# Side-chain swaps in a minibinder for an acetyltransferase

The target is an acetyltransferase from Actinomycetes. Its site spans helices, strands and loops, mixing hydrophobic patches with charged residues.

Target sequence: MEHVIRRVRAEEWARARDLRLAALQDPLAPIAFYESYEQALGQPDSFWQERTSSAAAGVDVVQFVAEAPDGRWDGTVSVLVEPKGSARIGKPAPVDQTHVVGVFVRAEARGSGLAAELFRAALDWSWALDEPRVDRVRLLFHEDNERAAGLYRKVGFVPSDDTAPVPEDPPAREYEIRR

Starting 94-residue binder: MSSKARILSVEVDIDPEKKTVRIKLRFEYEGGIVEAEVIIKSEKVEEYAKMIRKISVIFDLNRDEIVDKVSEKTGIDKEFLKKALILLSFNTDL

Predicted complex (target, then binder):
Amino acid sequence: MEHVIRRVRAEEWARARDLRLAALQDPLAPIAFYESYEQALGQPDSFWQERTSSAAAGVDVVQFVAEAPDGRWDGTVSVLVEPKGSARIGKPAPVDQTHVVGVFVRAEARGSGLAAELFRAALDWSWALDEPRVDRVRLLFHEDNERAAGLYRKVGFVPSDDTAPVPEDPPAREYEIRR
Amino acid sequence: MSSKARILSVEVDIDPEKKTVRIKLRFEYEGGIVEAEVIIKSEKVEEYAKMIRKISVIFDLNRDEIVDKVSEKTGIDKEFLKKALILLSFNTDL
């Protein structure tokens, strides 16, 4: 086991930017993100600095990176805190929960179990929260993405009863783990 | 003191004829709930209407204008608003 899974640091914003740009260019990125790459590429340094500072603080969002022994970042995951009643996307959160987003593993590091290690870090962090104490962890993915569905089930996610495709967005499936 | 910057909800209403986006925000600020509604004019409105994740795209392309207008309406500091709105940049990815 050669990777360390750790929280990103605020000063690492340029590396976080570069990793996200790589994720948005990867052939496995959802179709929905092709315009996100162009927009990400055009964002000023202050955007990446604020994004990374928030993820390093670990209050409303956290980002973990998988750091190889030589310092290379081979993967990442982010976790959003969604207090009960919040509705930043879709319908209001039915309970205090987290939302796993931004899962990416570089092509060269796939098949090593690294995605599962990143999910373990995201889940451990979520269950350790006490303000709020969360009752479930959820994620969304495109309904046609069977590879992702298989990975999430292997990690322990199950289909949520609360799947709610939005007419203006692509059909998405919600998987969850409950406490 | 907690410096939690927490966006609670976002609603957008796109009007291609007027080339406007109406944005309604609710967020926590200083222990209370703040609501703001702002209008952005854009020639890209028809493109936004077709996009997956249009809320994230609208905010990424119009961040400064949205922050300015919300600050004008609420009196809230722009740096605080920038932090509160950055969470929308983490919307659904792999």
């Amino acid at each position: 086991m050669e990777h360390v899974i750790r929280r990103v640091r605020a000063e690492e914003w340029a590396r976080a930017r570069d990793l996200r740009l790589a994720a948005l260019q990867d052939p496995l990125a959802p179709i929905a993100f092709y315009e996100s790459y162009e927009q990400a590429l055009g964002q000023p340094d202050s955007f990446w600095q604020e994004r990374t500072s928030s993820a390093a603080a670990g209050v409303d969002v956290v980002q973990f990176v998988a750091e190889a022994p030589d310092g290379r970042w081979d993967g990442t995951v982010s976790v959003l805190v969604e207090p009960k009643g919040s509705a930043r996307i879709g319908k209001p959160a039915p309970v205090d929960q987290t939302h796993v987003v931004g899962v990416f593993v570089r092509a060269e590091a796939r098949g090593s179990g690294l995605a599962a290690e990143l999910f373990r870090a995201a889940l451990d962090w979520s269950w350790a929260l006490d303000e709020p104490r969360v009752d479930r962890v959820r994620l969304l993915f495109h309904e046609d993405n069977e590879r992702a569905a298989g990975l999430y089930r292997k990690v322990g996610f199950v289909p949520s009863d609360d799947t709610a495709p939005v007419p203006e967005d692509p059909p998405a499936r919600e998987y969850e783990i409950r406490r | 003191m907690s410096s939690k910057a927490r966006i609670l909800s976002v609603e957008v209403d796109i009007d291609p004829e007027k080339k406007t986006v109406r944005i309604k925000l609710r967020f926590e600020y200083e222990g209370g709930i703040v609501e703001a509604e702002v209008i952005i004019k854009s020639e890209k409105v028809e493109e936004y209407a077709k996009m997956i994740r249009k809320i994230s795209v609208i905010f990424d392309l119009n961040r400064d204008e949205i922050v300015d207008k919300v600050s004008e309406k609420t009196g809230i500091d722009k740096e605080f608003l920038k932090k509160a709105l950055i969470l929308l940049s983490f919307n659904t990815d792999l």

Every structure and binding verdict here comes from prediction, not measurement. Each step makes one or more swaps in the baseline, the best design so far. Residues are the binder's unless marked as the target's.

## Step 1: K4M

Problem: Loop residue K4 grazes target V59 and D60. Might K4M make this a weaker binder?

Solution: Not weaker, just about equivalent in prediction, so K4 stays. Methionine rests against target V59, apparently adding little.

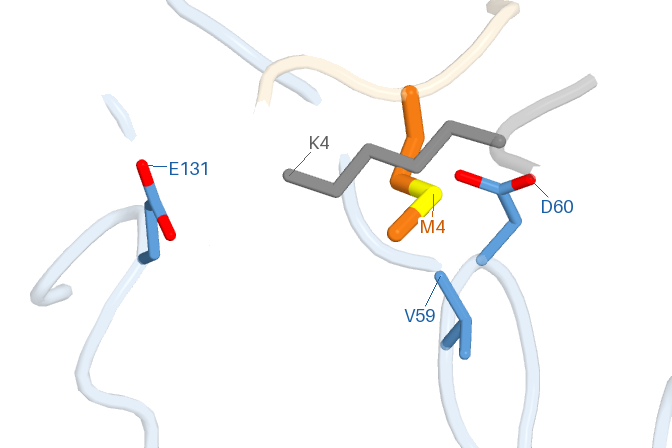
K4M near target V59 and D60, with the old side chain gray, the new one orange and target residues blue. Throughout, dashed lines are the polar contacts of just the one model drawn; the text counts only contacts that most of the models share.

## Step 2: F90A+L94V

Problem: F90, in helix 4, nestles among target R51, A55, V61, S78 and L80. Terminal L94 touches target P30 and pairs backbones with target G102 and V103. How should F90A+L94V rank?

Solution: Far below the baseline in predicted binding. The binder cannot be placed reliably. Losing the aromatic ring is a plausible cause, though neither swap is tested alone.

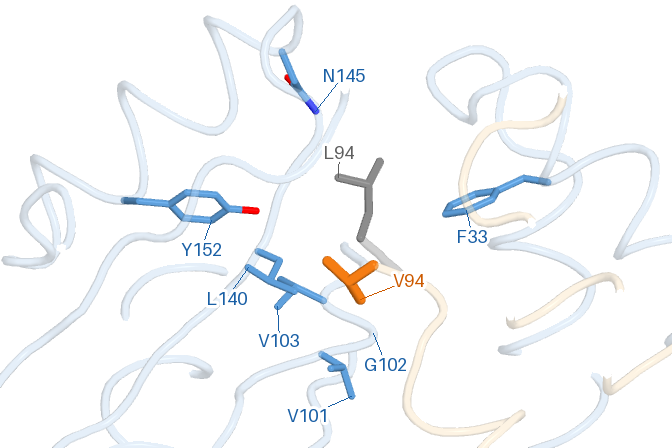
L94V near target G102, V103 and L140.

## Step 3: K4R+I52P

Problem: K4 skims target V59 and D60, while loop residue I52 touches target A32 and P170. True or false: K4R+I52P would boost affinity.

Solution: True, predicted affinity rises, and both swaps carry forward. R4 contacts target V59 and forms a salt bridge with target D60; P52 still touches target P170. Arginine's reach or proline's rigidity may outweigh D93's lost salt bridge to target R20.

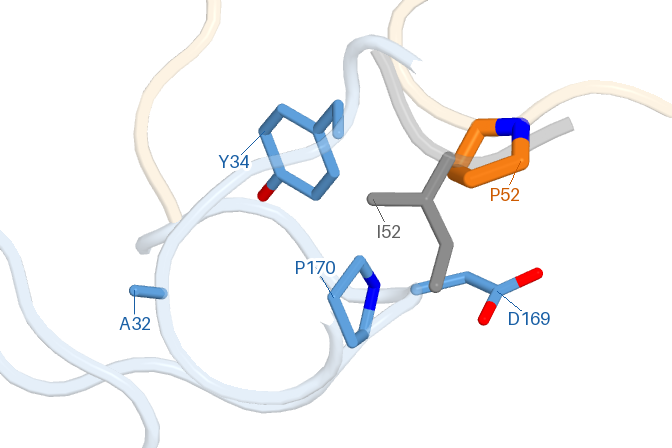
I52P near target A32 and P170.

## Step 4: D60T+L88A

Problem: The binder's D60, in helix 2, touches target F47 and makes a backbone hydrogen bond with target Q43, but sits near like-charged target E35. L88, in helix 4, touches target R88. Does D60T+L88A strengthen binding?

Solution: No, predicted binding weakens. T60 only brushes target Q43, and A88 has no lasting contact. These losses probably outweigh any relief from charge repulsion.

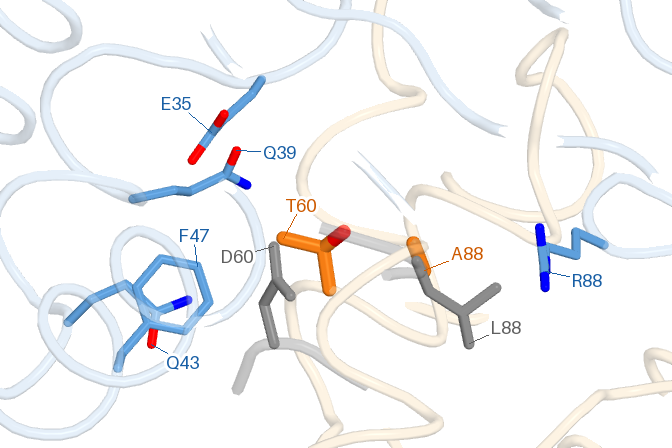
D60T+L88A near target E35, Q43, F47 and R88.

## Step 5: K82R+L87I

Problem: In helix 4, K82 touches target E50, and L87 touches target D60 and V61. Would K82R+L87I bind more tightly or more loosely?

Solution: More tightly, by prediction, making this the baseline. I87 meets target D60, L80 and R88, while R82 holds no steady contact and R4 loses its salt bridge. Isoleucine's shape may fit better, but its effect is not isolated.

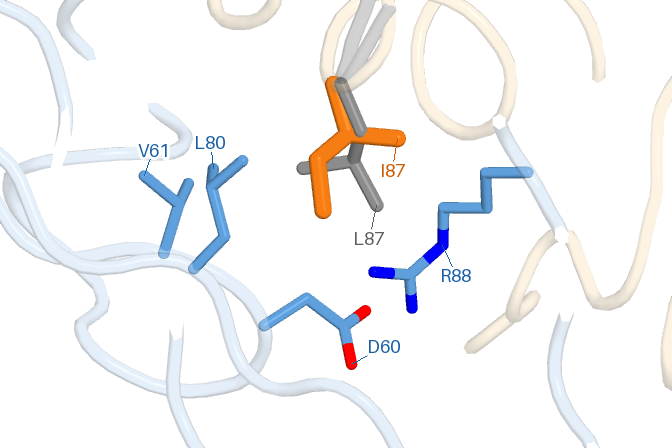
L87I near target D60, V61, L80 and R88.

## Step 6: L8R+F90Y

Problem: L8, in strand 1, pairs backbones with target A87; F90 occupies the patch around target V61 and L80. Does L8R+F90Y leave binding intact?

Solution: No, it impairs predicted binding. R8 and Y90 add hydrogen bonds to the backbones of target K84 and R51, respectively, so the contacts offer no clear explanation. Burying tyrosine's hydroxyl may be costly.

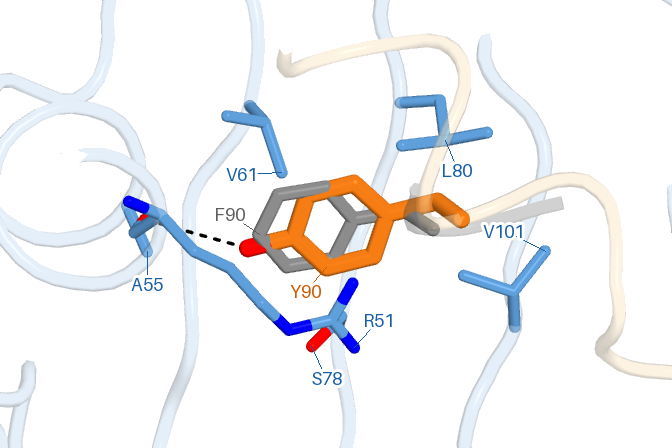
F90Y near target R51, V61 and L80.

## Step 7: I86L+N91E

Problem: In helix 4, I86 lies against target F47, E50 and R51, and N91 against target I89. Might I86L+N91E make a weaker binder?

Solution: Yes, a far weaker one in prediction. L86 loses target R51. E91 forms a salt bridge with target R88 but approaches negatively charged target E82. Poorer packing, repulsion or both could be responsible.

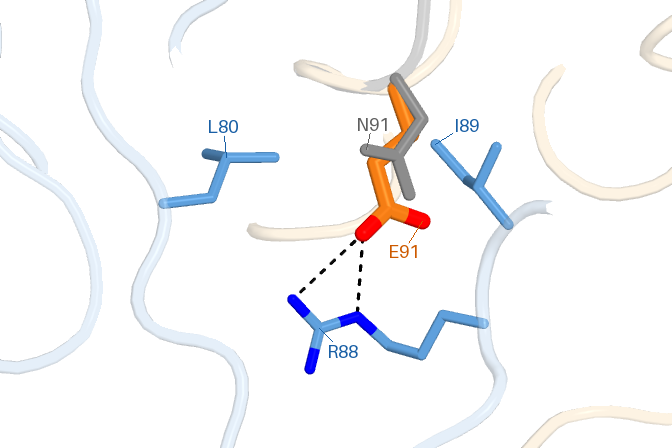
N91E near target L80, R88 and I89.

## Step 8: R6N+N91M

Problem: R6, in strand 1, forms a salt bridge with target D60 and touches target P83; N91 touches target I89. Where should R6N+N91M rank?

Solution: Below the baseline in computed binding. N6 loses the bridge and only grazes target P83. M91 adds contact with target L80, seemingly without compensating.

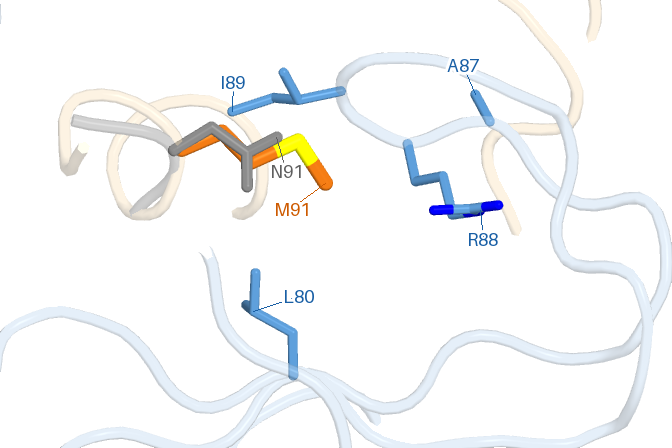
N91M near target L80 and I89.

## Step 9: R6A+I86M

Problem: R6 pairs with target D60, and I86 leans on target F47, E50 and R51. True or false: R6A+I86M would raise affinity.

Solution: False; predicted affinity falls sharply. A6 makes no stable contact, while M86 keeps isoleucine's partners. The missing salt bridge is a likely contributor, though methionine may also fit less well.

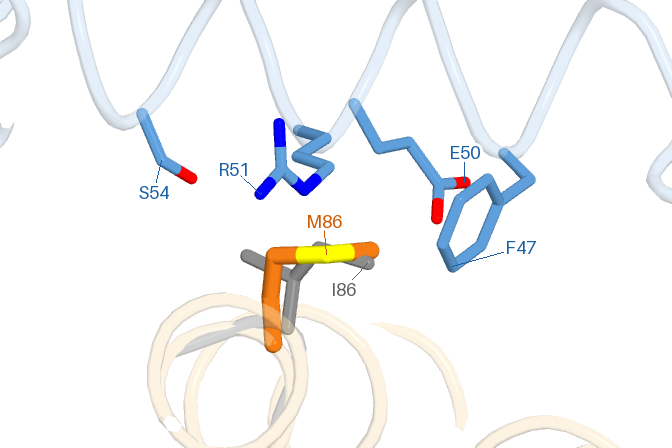
I86M near target F47, E50 and R51.

## Step 10: D93S

Problem: D93, in the terminal loop, touches target F33 and V101 and hydrogen-bonds to the backbone of target G102. Does D93S strengthen binding?

Solution: No, predicted binding stays about the same, and D93 remains. Serine keeps the hydrogen bond and the contact with target F33, suggesting the charge is dispensable in this baseline.

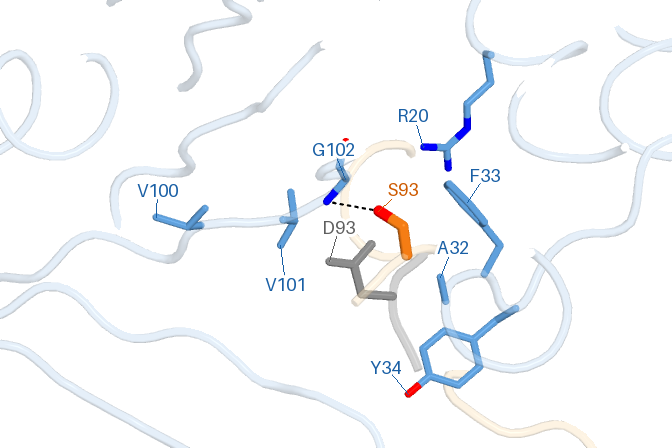
D93S near target F33, V101 and G102.

## Step 11: I86M+I87L

Problem: I86 contacts target F47, E50 and R51; I87 contacts target D60, L80 and R88. Would I86M+I87L tighten or loosen binding?

Solution: It loosens predicted binding. M86 retains those neighbors, but the restored L87 misses target L80. Isoleucine, branched close to the backbone, may pack more snugly at either position.

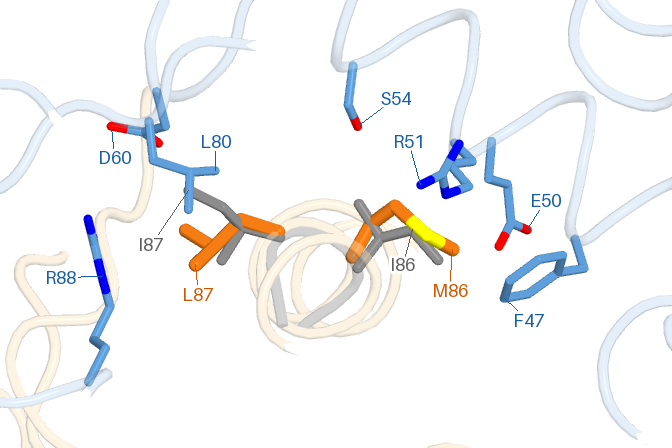
I86M+I87L near target F47, R51, D60 and L80.

## Step 12: S89W

Problem: S89, in helix 4, touches target F47 and hydrogen-bonds to target R51. Does S89W leave binding intact?

Solution: No, it severely impairs predicted binding. No dependable bound arrangement emerges. Tryptophan probably overcrowds this spot, besides removing serine's hydrogen-bonding hydroxyl.

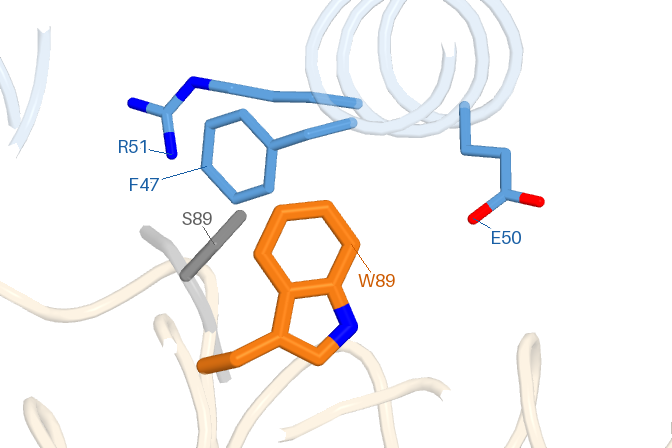
S89W near target F47, E50 and R51.

## Step 13: I55A+L88F

Problem: I55, in helix 2, has no persistent target contact, and L88 now only brushes target R88. Might I55A+L88F weaken the binder?

Solution: No, predicted binding is roughly equivalent, and the baseline stands. A55 makes no steady contact and F88 merely skims target Y34, so little seems to be gained or lost.

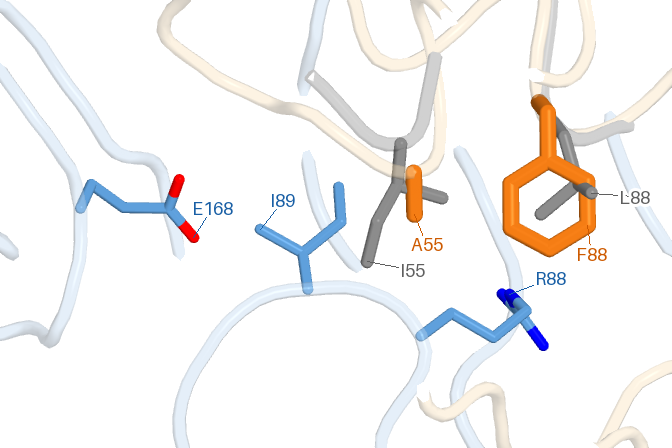
I55A+L88F near target R88, I89 and E168.

## Step 14: R53L

Problem: Loop residue R53 rests on target Y34. How should R53L rank?

Solution: Below the baseline in predicted binding. Leucine scarcely reaches target Y34 and D169. A long, positive side chain probably better suits the acidic target loop carrying E168 and D169.

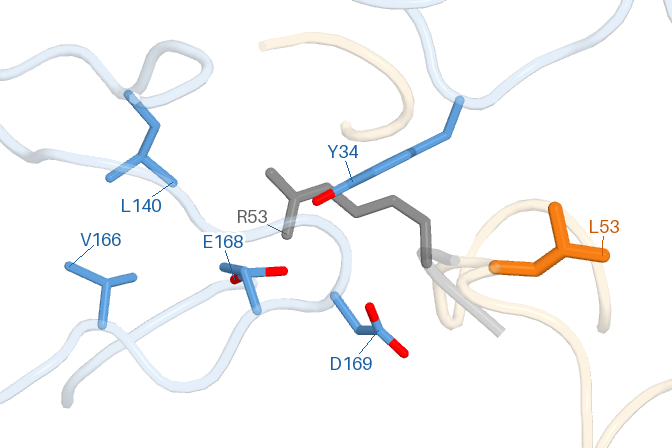
R53L near target Y34, E168 and D169.

## Step 15: F59N

Problem: F59, in helix 2, makes no consistent target contact. True or false: F59N would boost affinity.

Solution: True, predicted affinity goes up, and the swap is kept. N59 makes a backbone hydrogen bond with target Q43, as the binder's D60 gives up its own and no longer sits near target E35. A small polar residue may let this helix settle with less repulsion.

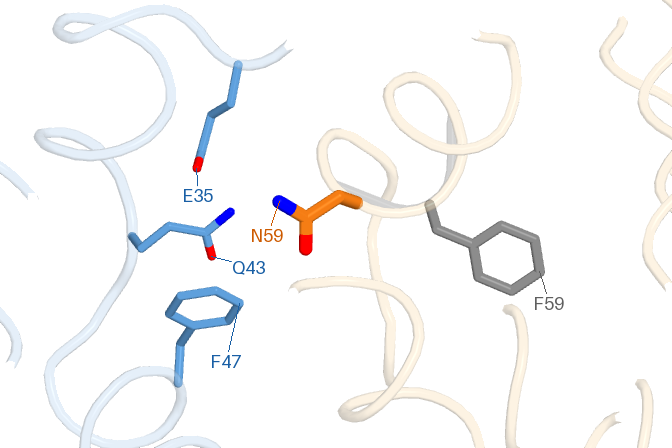
F59N near target E35, Q43 and F47.

## What this target wants

The best design carries K4R+I52P+F59N+K82R+L87I and ranks far above the start in predicted binding, with a confidently modelled interface.

Final sequence: MSSRARILSVEVDIDPEKKTVRIKLRFEYEGGIVEAEVIIKSEKVEEYAKMPRKISVINDLNRDEIVDKVSEKTGIDKEFLRKALIILSFNTDL

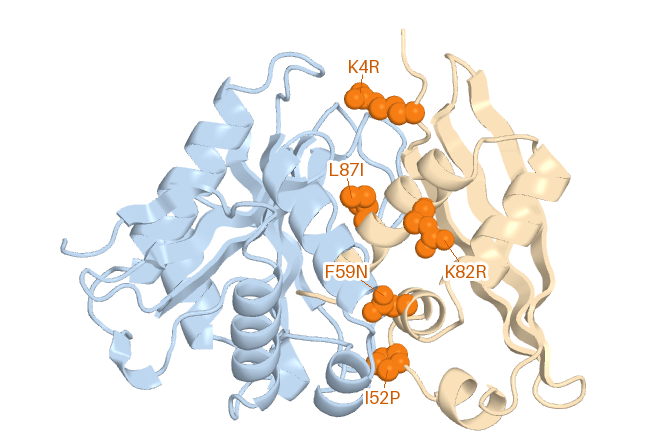
The final complex, with the target pale blue, the binder pale orange and side chains that differ from the start as orange spheres.

The predictions favor a closely fitted helix 4: isoleucine at 86 and 87, a small hydrogen-bonding serine at 89, and phenylalanine at 90 against target V61 and L80. Apart from position 89, these preferences rest on paired swaps.

Around that core, they favor arginine at 6 facing target D60, arginine at 53 near target E168, and asparagine at 59 beside target Q43. R4 and P52 are favored as a pair. Strand 1 and the tail add backbone hydrogen bonds, while positions 55, 88 and 93 tolerate some change.

The predictions argue against bulk at 89 or leucine at 53 and, less directly, against shrinking F90, removing the charge at 6, or placing an acid at 91 near target E82.